User: The target is an HD-GYP domain-containing protein from Gammaproteobacteria, possibly just one domain of it.

Target: MGMNDREAERLLYSAPMHDVGKIGIPDAILLKPACLEGNEWEVMKQHTLIGERILNRSKNKLLQQAAVIALSHHEKWDGSGYPNGLSESDIHLYGRIVAIADVFDALTMQRPYKKAWTIESAVKFINSESGKHFDPSLVELFNEFLPEIIKIKDSYKDDYTKSALLNEYVSL

Starting minibinder: QEDLDEEDFEELFDEYGENFSTRLVRAIRRRGIYDFDVIADILERYLEEYKEGSAYVYADAEGDGRTNPATLIAYLFARKARRR

This is the structural model for those sequences.
Amino acid sequence: MGMNDREAERLLYSAPMHDVGKIGIPDAILLKPACLEGNEWEVMKQHTLIGERILNRSKNKLLQQAAVIALSHHEKWDGSGYPNGLSESDIHLYGRIVAIADVFDALTMQRPYKKAWTIESAVKFINSESGKHFDPSLVELFNEFLPEIIKIKDSYKDDYTKSALLNEYVSL
Amino acid sequence: QEDLDEEDFEELFDEYGENFSTRLVRAIRRRGIYDFDVIADILERYLEEYKEGSAYVYADAEGDGRTNPATLIAYLFARKARRR
Repeated sequence: MGMNDREAERLLYSAPMHDVGKIGIPDAILLKPACLEGNEWEVMKQHTLIGERILNRSKNKLLQQAAVIALSHHEKWDGSGYPNGLSESDIHLYGRIVAIADVFDALTMQRPYKKAWTIESAVKFINSESGKHFDPSLVELFNEFLPEIIKIKDSYKDDYTKSALLNEYVSL
Repeated sequence: QEDLDEEDFEELFDEYGENFSTRLVRAIRRRGIYDFDVIADILERYLEEYKEGSAYVYADAEGDGRTNPATLIAYLFARKARRR
């Protein structure tokens, strides 16, 4: 794994921008209330490339790192992802990390008109995708640190708890 | 694309809520901003406010979170992987 603390901290600032490329996706596709069809899907996938192009216009190193994440966060461990079809360690580590974290959050987040998955169901899905969508070693880490991950999710139900939890993890 | 003043910048980040990327995208599109240099500048300003702690005033509707759960989870992975 070999990531130093400063490098890991950079992820805190760069990961939130991974979908900014959706700015370049037409509303008819981005806001479509139904499943995307073939050509529409190919247009939607462009948000990875568009995000990289936007973020890489800055000389700021954190934005350049965000560009790498934007480009790679839809690549899949088995090479079935996009935009480049990269596999395994050819996918930047941050892209592999964001892929699993983003999916877990998206599945378990309560949204208007959408029922959140139980933690158990989301964990089962992530494990079933080990070696396919997700890096198997990161799935192992996900399972190992599941209690802390759940603590993070629970903190988003209480404003005071969110502040305290952030301080706790940053100080560790 | 017009240059953004401080008040316009604050309005963009006041719309931060459930999903930063989605809300930021929506706010930028609503203002008709499509110039990649302008968008990159907006993101650079956001990053400076976020790093200095004042971003919770401008970018996070909840007022105390610096980022979303997915980002904190990713940060946890990066920290813990280093300690193996």

What does the site look like?

Reply: It is mostly helical. Binder helices 2 and 3 cover a largely hydrophobic surface including target Tyr13, Ile23, Ile54 and Leu63, while helix 4 runs past target Asp105, Ile149 and Ala8. All structures and outcomes here come from computed predictions, not measured affinities. Each trial mutates the baseline, the best binder so far.

User: How does the first trial, L47R with Y75M, fare?

Reply: Binder Leu47 rests against target Tyr13, Met17, Leu62 and Leu63, and binder Tyr75 against target Ala8, Glu9 and Leu12. The pair underperforms in silico and is dropped. No reliable placement emerges. Charge among nonpolar residues may be costly, but either mutation could be responsible.

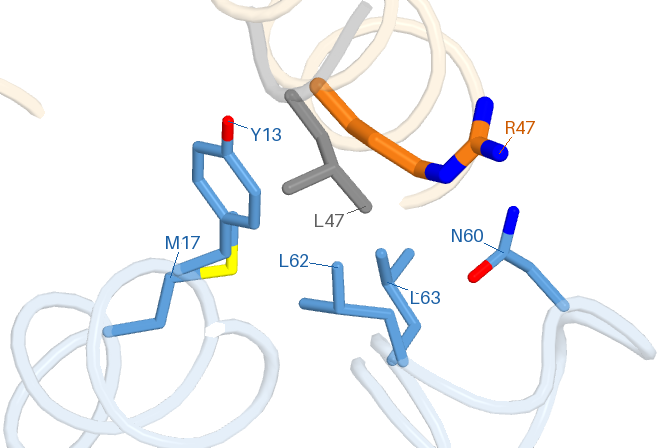
L47R, with the old side chain gray, the new one orange, and target residues including Tyr13, Met17 and Leu63 blue. Dashes in these pictures mark polar contacts in a single prediction; the text follows the consensus of the predictions, so the two can differ.

User: What about R29K with A55S?

Reply: Binder Arg29 hydrogen-bonds to the backbone of target Lys22, Ile23 and Ile25 and pairs with Asp27; binder Ala55 has no stable contact. This variant is superior by the score and becomes the baseline. Lysine loses the Lys22 bond, keeps the others and reaches target Leu30, while binder Tyr34 meets target Ile23. Local fit may improve, though the noncontacting serine could contribute.

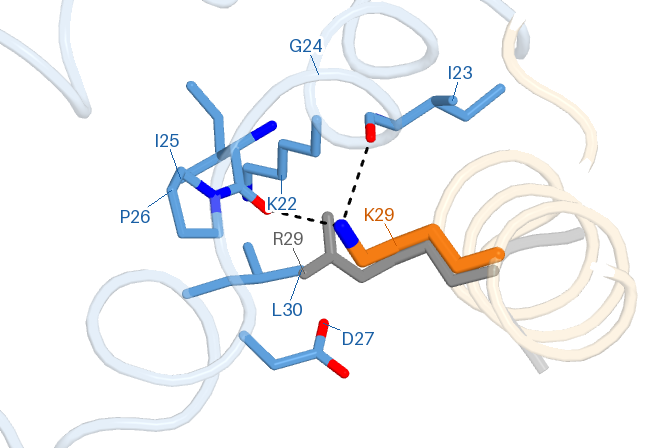
R29K beside target Ile23, Ile25, Asp27 and Leu30.

User: And S54A with R82L?

Reply: Binder Ser54 grazes target Tyr13, and binder Arg82 forms a salt bridge with target Glu7. The score is essentially unchanged, so neither is kept. Alanine meets Tyr13, and leucine contacts target Asn4, Glu7 and Ala8, perhaps offsetting the lost bridge.

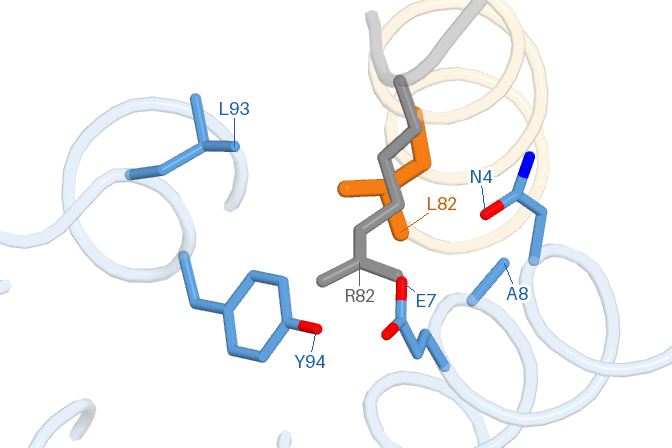
R82L near target Asn4, Glu7 and Ala8.

User: What does A81L do?

Reply: Binder Ala81 only brushes target Leu93, Leu138 and Leu141. The mutation is computed to be neutral and is set aside. Leucine engages those residues and Ile97, but the binder shifts and its Phe77 loses target Ile149, possibly cancelling the gain.

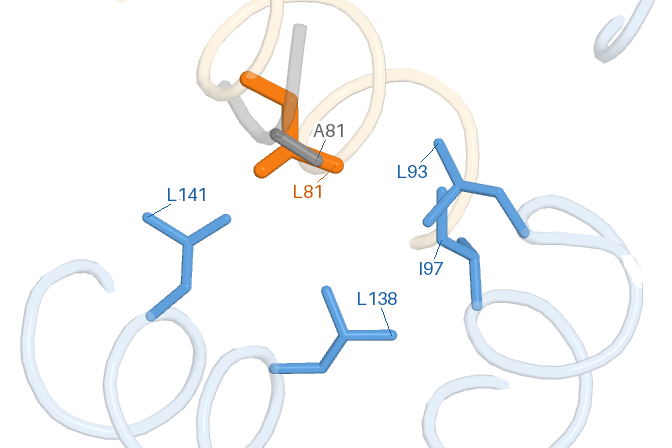
A81L among target Leu93, Ile97, Leu138 and Leu141.

User: How about K51R with P69R?

Reply: Binder Lys51 lies against target Tyr13 and Leu62, and binder Pro69 against target Tyr156. The pair ties with the baseline, which stays. Binder Arg51 keeps the same partners, and Arg69 adds salt bridges to target Asp105 and Asp158. Losses elsewhere, including a hydrogen bond to Tyr156, may balance them.

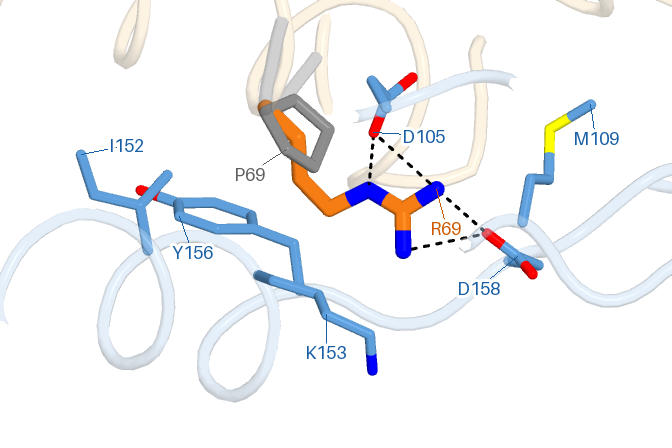
P69R near target Asp105, Tyr156 and Asp158.

User: What happens with T67V, N68D, P69R and A81L together?

Reply: Target Tyr156 hydrogen-bonds with binder Thr67's backbone and touches binder Pro69 and, faintly, Asn68. Binder Ala81 skims the target's leucine cluster. The combination outperforms in silico and is carried forward. Valine packs against Tyr156, aspartate grazes target Pro16, arginine pairs with target Asp105, and leucine reaches into the cluster. P69R and A81L bring no gain in their earlier trials, so the benefit may lie in the other mutations or the combination.

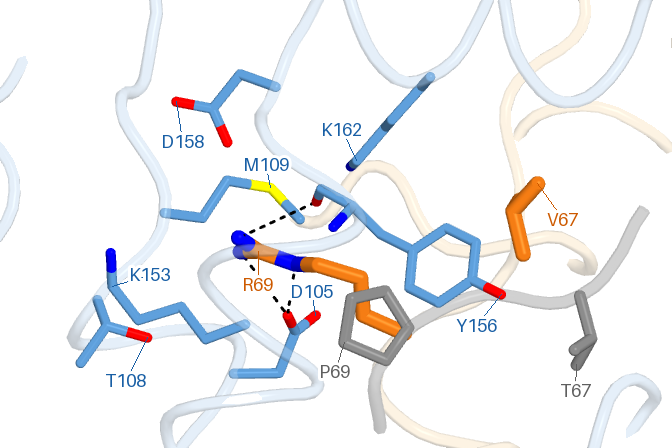
P69R and T67V near target Asp105, Lys153 and Tyr156.

User: And A40V with D64Y?

Reply: Binder Ala40 touches target Arg57, while binder Asp64 has no lasting partner. The result is a better predicted binder and the new baseline. Valine also reaches target Ile54 and Ser58, whereas tyrosine stays off the interface. Fuller packing is a plausible cause, although valine is not tested alone.

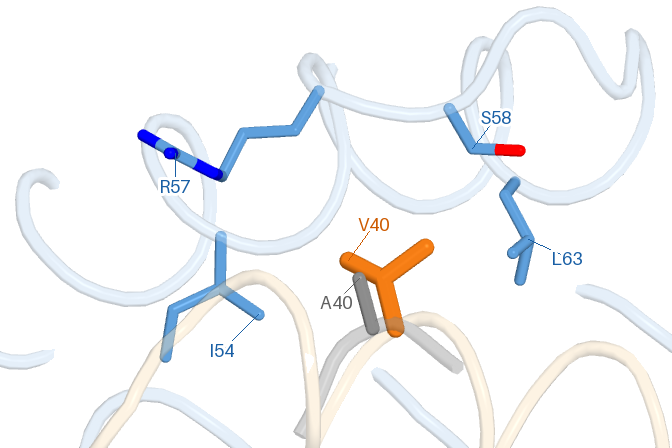
A40V beside target Ile54, Arg57 and Ser58.

User: What does R69I change?

Reply: Binder Arg69 now bridges to target Asp105 and Asp158 and hydrogen-bonds to Thr108. The score hardly moves, and arginine stays. Isoleucine loses those polar bonds but still lies against target Asp105, Lys153 and Tyr156, suggesting that the charge brings little net benefit.

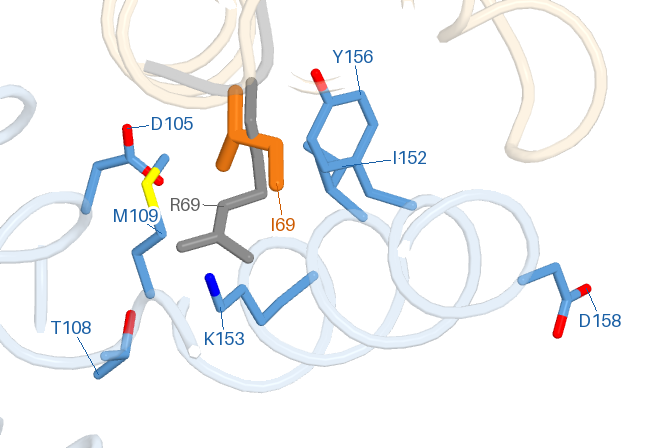
R69I near target Asp105, Lys153 and Tyr156.

User: How do I28G and A78P fare?

Reply: Binder Ile28 contacts target Ile23, and binder Ala78 contacts target Ala8. The pair is computed to be unfavorable and is discarded. Glycine nearly loses Ile23; proline adds target Leu11 and Ile97, but binder Leu81 loses some packing. Both replacements tend to destabilize helices, which may compound those losses.

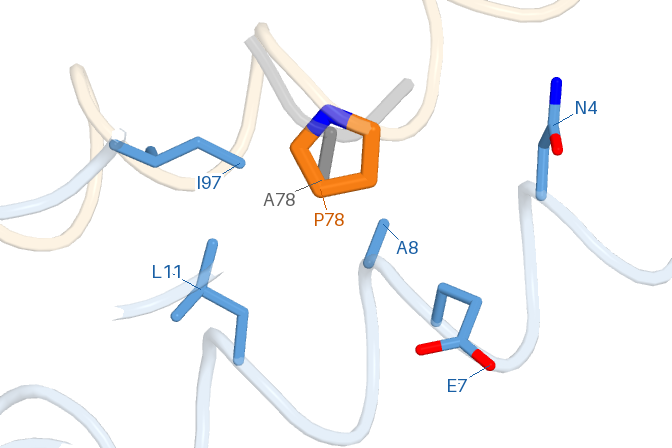
A78P near target Ala8, Leu11 and Ile97.

User: What about Y64L, I73K, L76H and R79F?

Reply: Binder Ile73 and Leu76 share target Ile149 and Ile152, with Ile73 also meeting target Ala101 and Phe104. Binder Arg79 grazes target Ala8, and binder Tyr64 lacks a steady partner. This set is far inferior by the score, so the baseline stands. The binder cannot be placed reliably. Burying lysine in a hydrophobic patch is a likely problem, but no mutation is isolated.

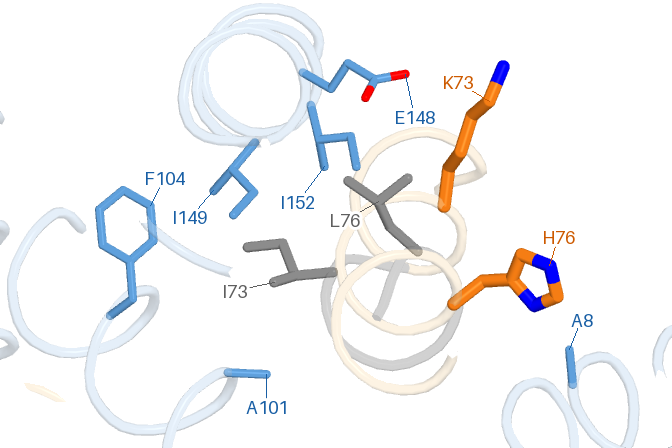
I73K and L76H laid onto the earlier design's pose, near target Phe104, Ile149 and Ile152.

User: What does A70R do?

Reply: Binder Ala70 touches target Asp105. The variant performs about equally in silico and is not kept. Arginine forms salt bridges with target Asp102 and Asp105, but approaches the target's positive Arg111, and binder Arg69 loses packing against Asp105. These effects may cancel.

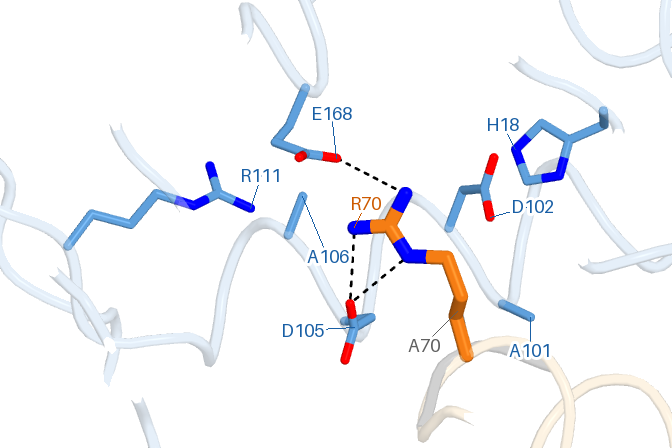
A70R near target Asp102, Asp105 and Arg111.

User: And A70I?

Reply: The same binder alanine starts against target Asp105. Isoleucine is computed to be favorable and joins the baseline. It contacts target His18, Ala101, Asp102 and Asp105, while binder Asn19 gains a hydrogen bond to Asp105. It probably fills the space without arginine's electrostatic costs.

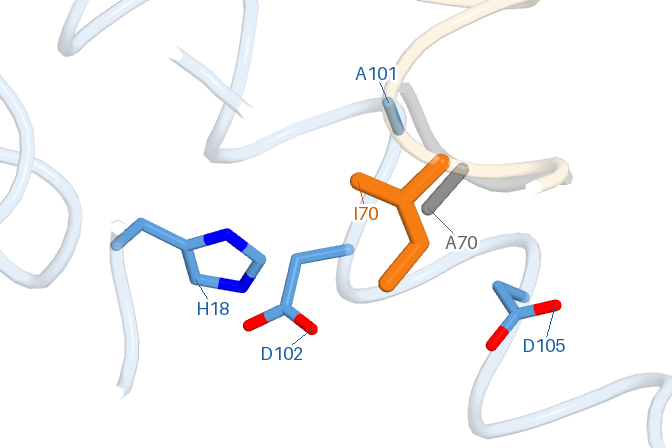
A70I among target His18, Ala101, Asp102 and Asp105.

User: How about I73L with A78L?

Reply: Binder Ile73 sits among target Ala101, Phe104, Ile149 and Ile152, and binder Ala78 against target Ala8. The prediction is a tie, and neither is adopted. Binder Leu73 keeps those partners, while Leu78 adds target Glu7, Leu11, Tyr94 and Ile97. Binder Phe77 and Leu81 lose contacts, so packing may merely be redistributed.

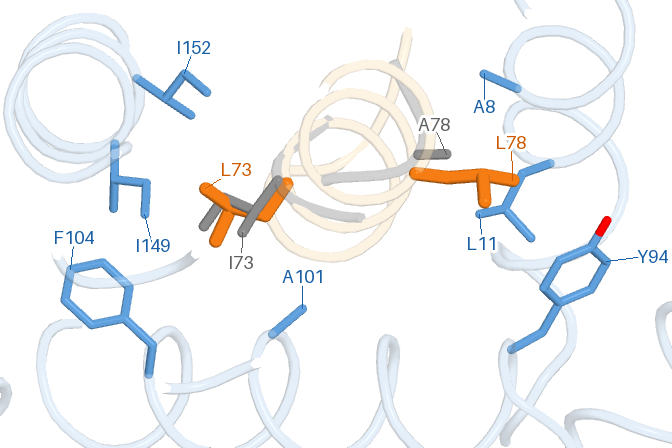
A78L and I73L near target Leu11, Tyr94, Phe104 and Ile149.

User: What comes of K29P with K51R?

Reply: Binder Lys29 engages target Ile23, Ile25, Asp27 and Leu30; binder Lys51 leans on target Tyr13 and Leu62. This is a far poorer predicted binder and is rejected. Proline holds none of Lys29's contacts, and arginine only skims Leu62. Since K51R is tolerated in an earlier pair, suspicion falls on proline, which cannot donate hydrogen bonds and may distort helix 2.

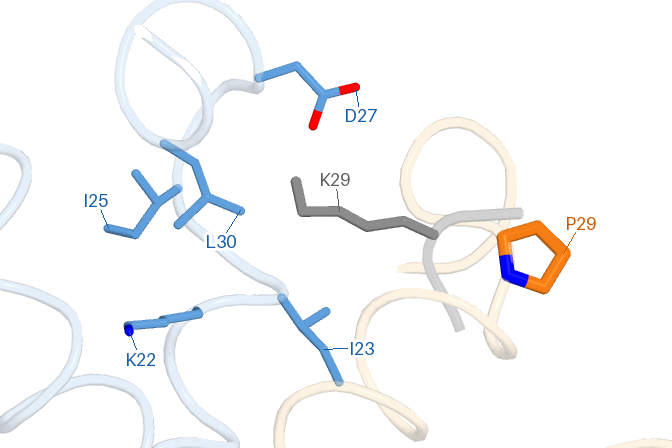
K29P near target Ile23, Ile25 and Asp27.

User: And G65E with A78L?

Reply: Binder Gly65 makes no persistent contact, and binder Ala78 touches target Ala8. The score stays about level, leaving the baseline in place. Glutamate brushes target Thr161, and leucine again extends to target Leu11, Tyr94 and Ile97. The binder shifts and loses its Asn19 hydrogen bond, perhaps offsetting the added packing.

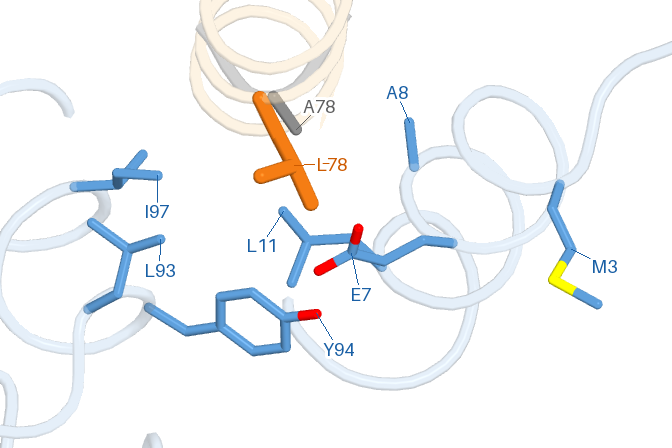
A78L near target Ala8, Leu11, Tyr94 and Ile97.

User: What does K51R do alone?

Reply: Binder Lys51 lies along target Tyr13 and Leu62. The swap is neutral in silico, so lysine remains. Arginine keeps both partners, supporting the inference that proline drives the loss with K29P and K51R.

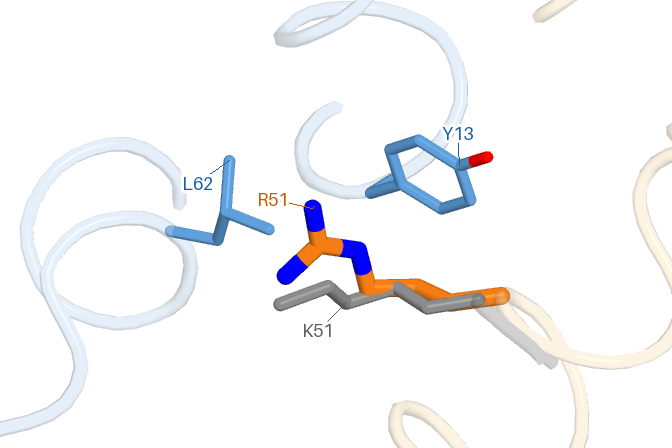
K51R beside target Tyr13 and Leu62.

User: How do E18Y, F20Y, K51V and Y75N fare?

Reply: Binder Glu18 has no regular partner. Binder Phe20 covers target Pro16 and Met17, Lys51 meets target Tyr13 and Leu62, and Tyr75 meets target Ala8 and Leu12. The variant underperforms greatly in silico and is dropped. The binder moves: its Tyr18 grazes target Pro112, Tyr20 switches to target Lys162, Val51 retains only Tyr13, and Asn75 hardly reaches the target. Lost aromatic packing may matter, but the effects cannot be separated.

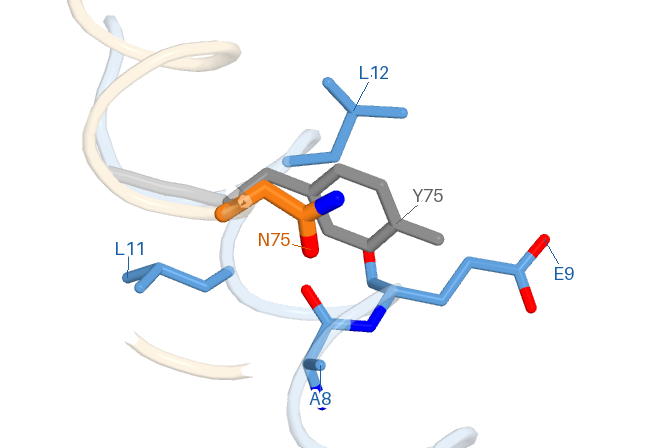
Y75N near target Ala8, Glu9 and Leu12.

User: Which design is best overall, and what does this target want?

Reply: The best carries R29K, A40V, A55S, D64Y, T67V, N68D, P69R, A70I and A81L. It is far superior to the start by the score, with a confidently predicted interface.

Its sequence: QEDLDEEDFEELFDEYGENFSTRLVRAIKRRGIYDFDVIVDILERYLEEYKEGSSYVYADAEGYGRVDRITLIAYLFARKLRRR

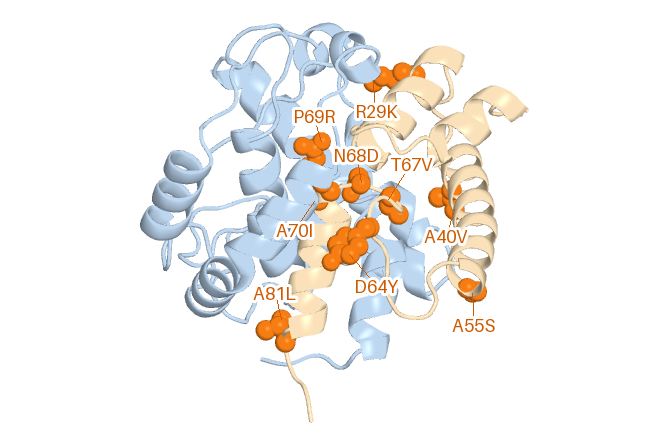
The final complex, with the target pale blue, the binder pale orange, and side chains that differ from the start as orange spheres.

On binder helices 2 and 3, the predictions favor hydrophobic side chains at Phe20, Ile28, Val40 and Leu47, plus Lys29 to reach the target's backbone and Asp27. Along and just beyond helix 4, they favor nonpolar or aromatic packing from binder Ile70, Ile73, Tyr75, Leu76, Phe77 and Leu81. Only Ile70's benefit is isolated; the rest is inferred from grouped mutations or contacts.

Binder position 51 accepts lysine or arginine, and 69 accepts arginine or isoleucine. Extra salt bridges near target Asp105, or leucine at binder position 78, bring no clear predicted gain. The predictions favor avoiding proline or glycine in the contacting helices, charge at binder positions 47 and 73, and the loss of aromatic packing at 20 and 75.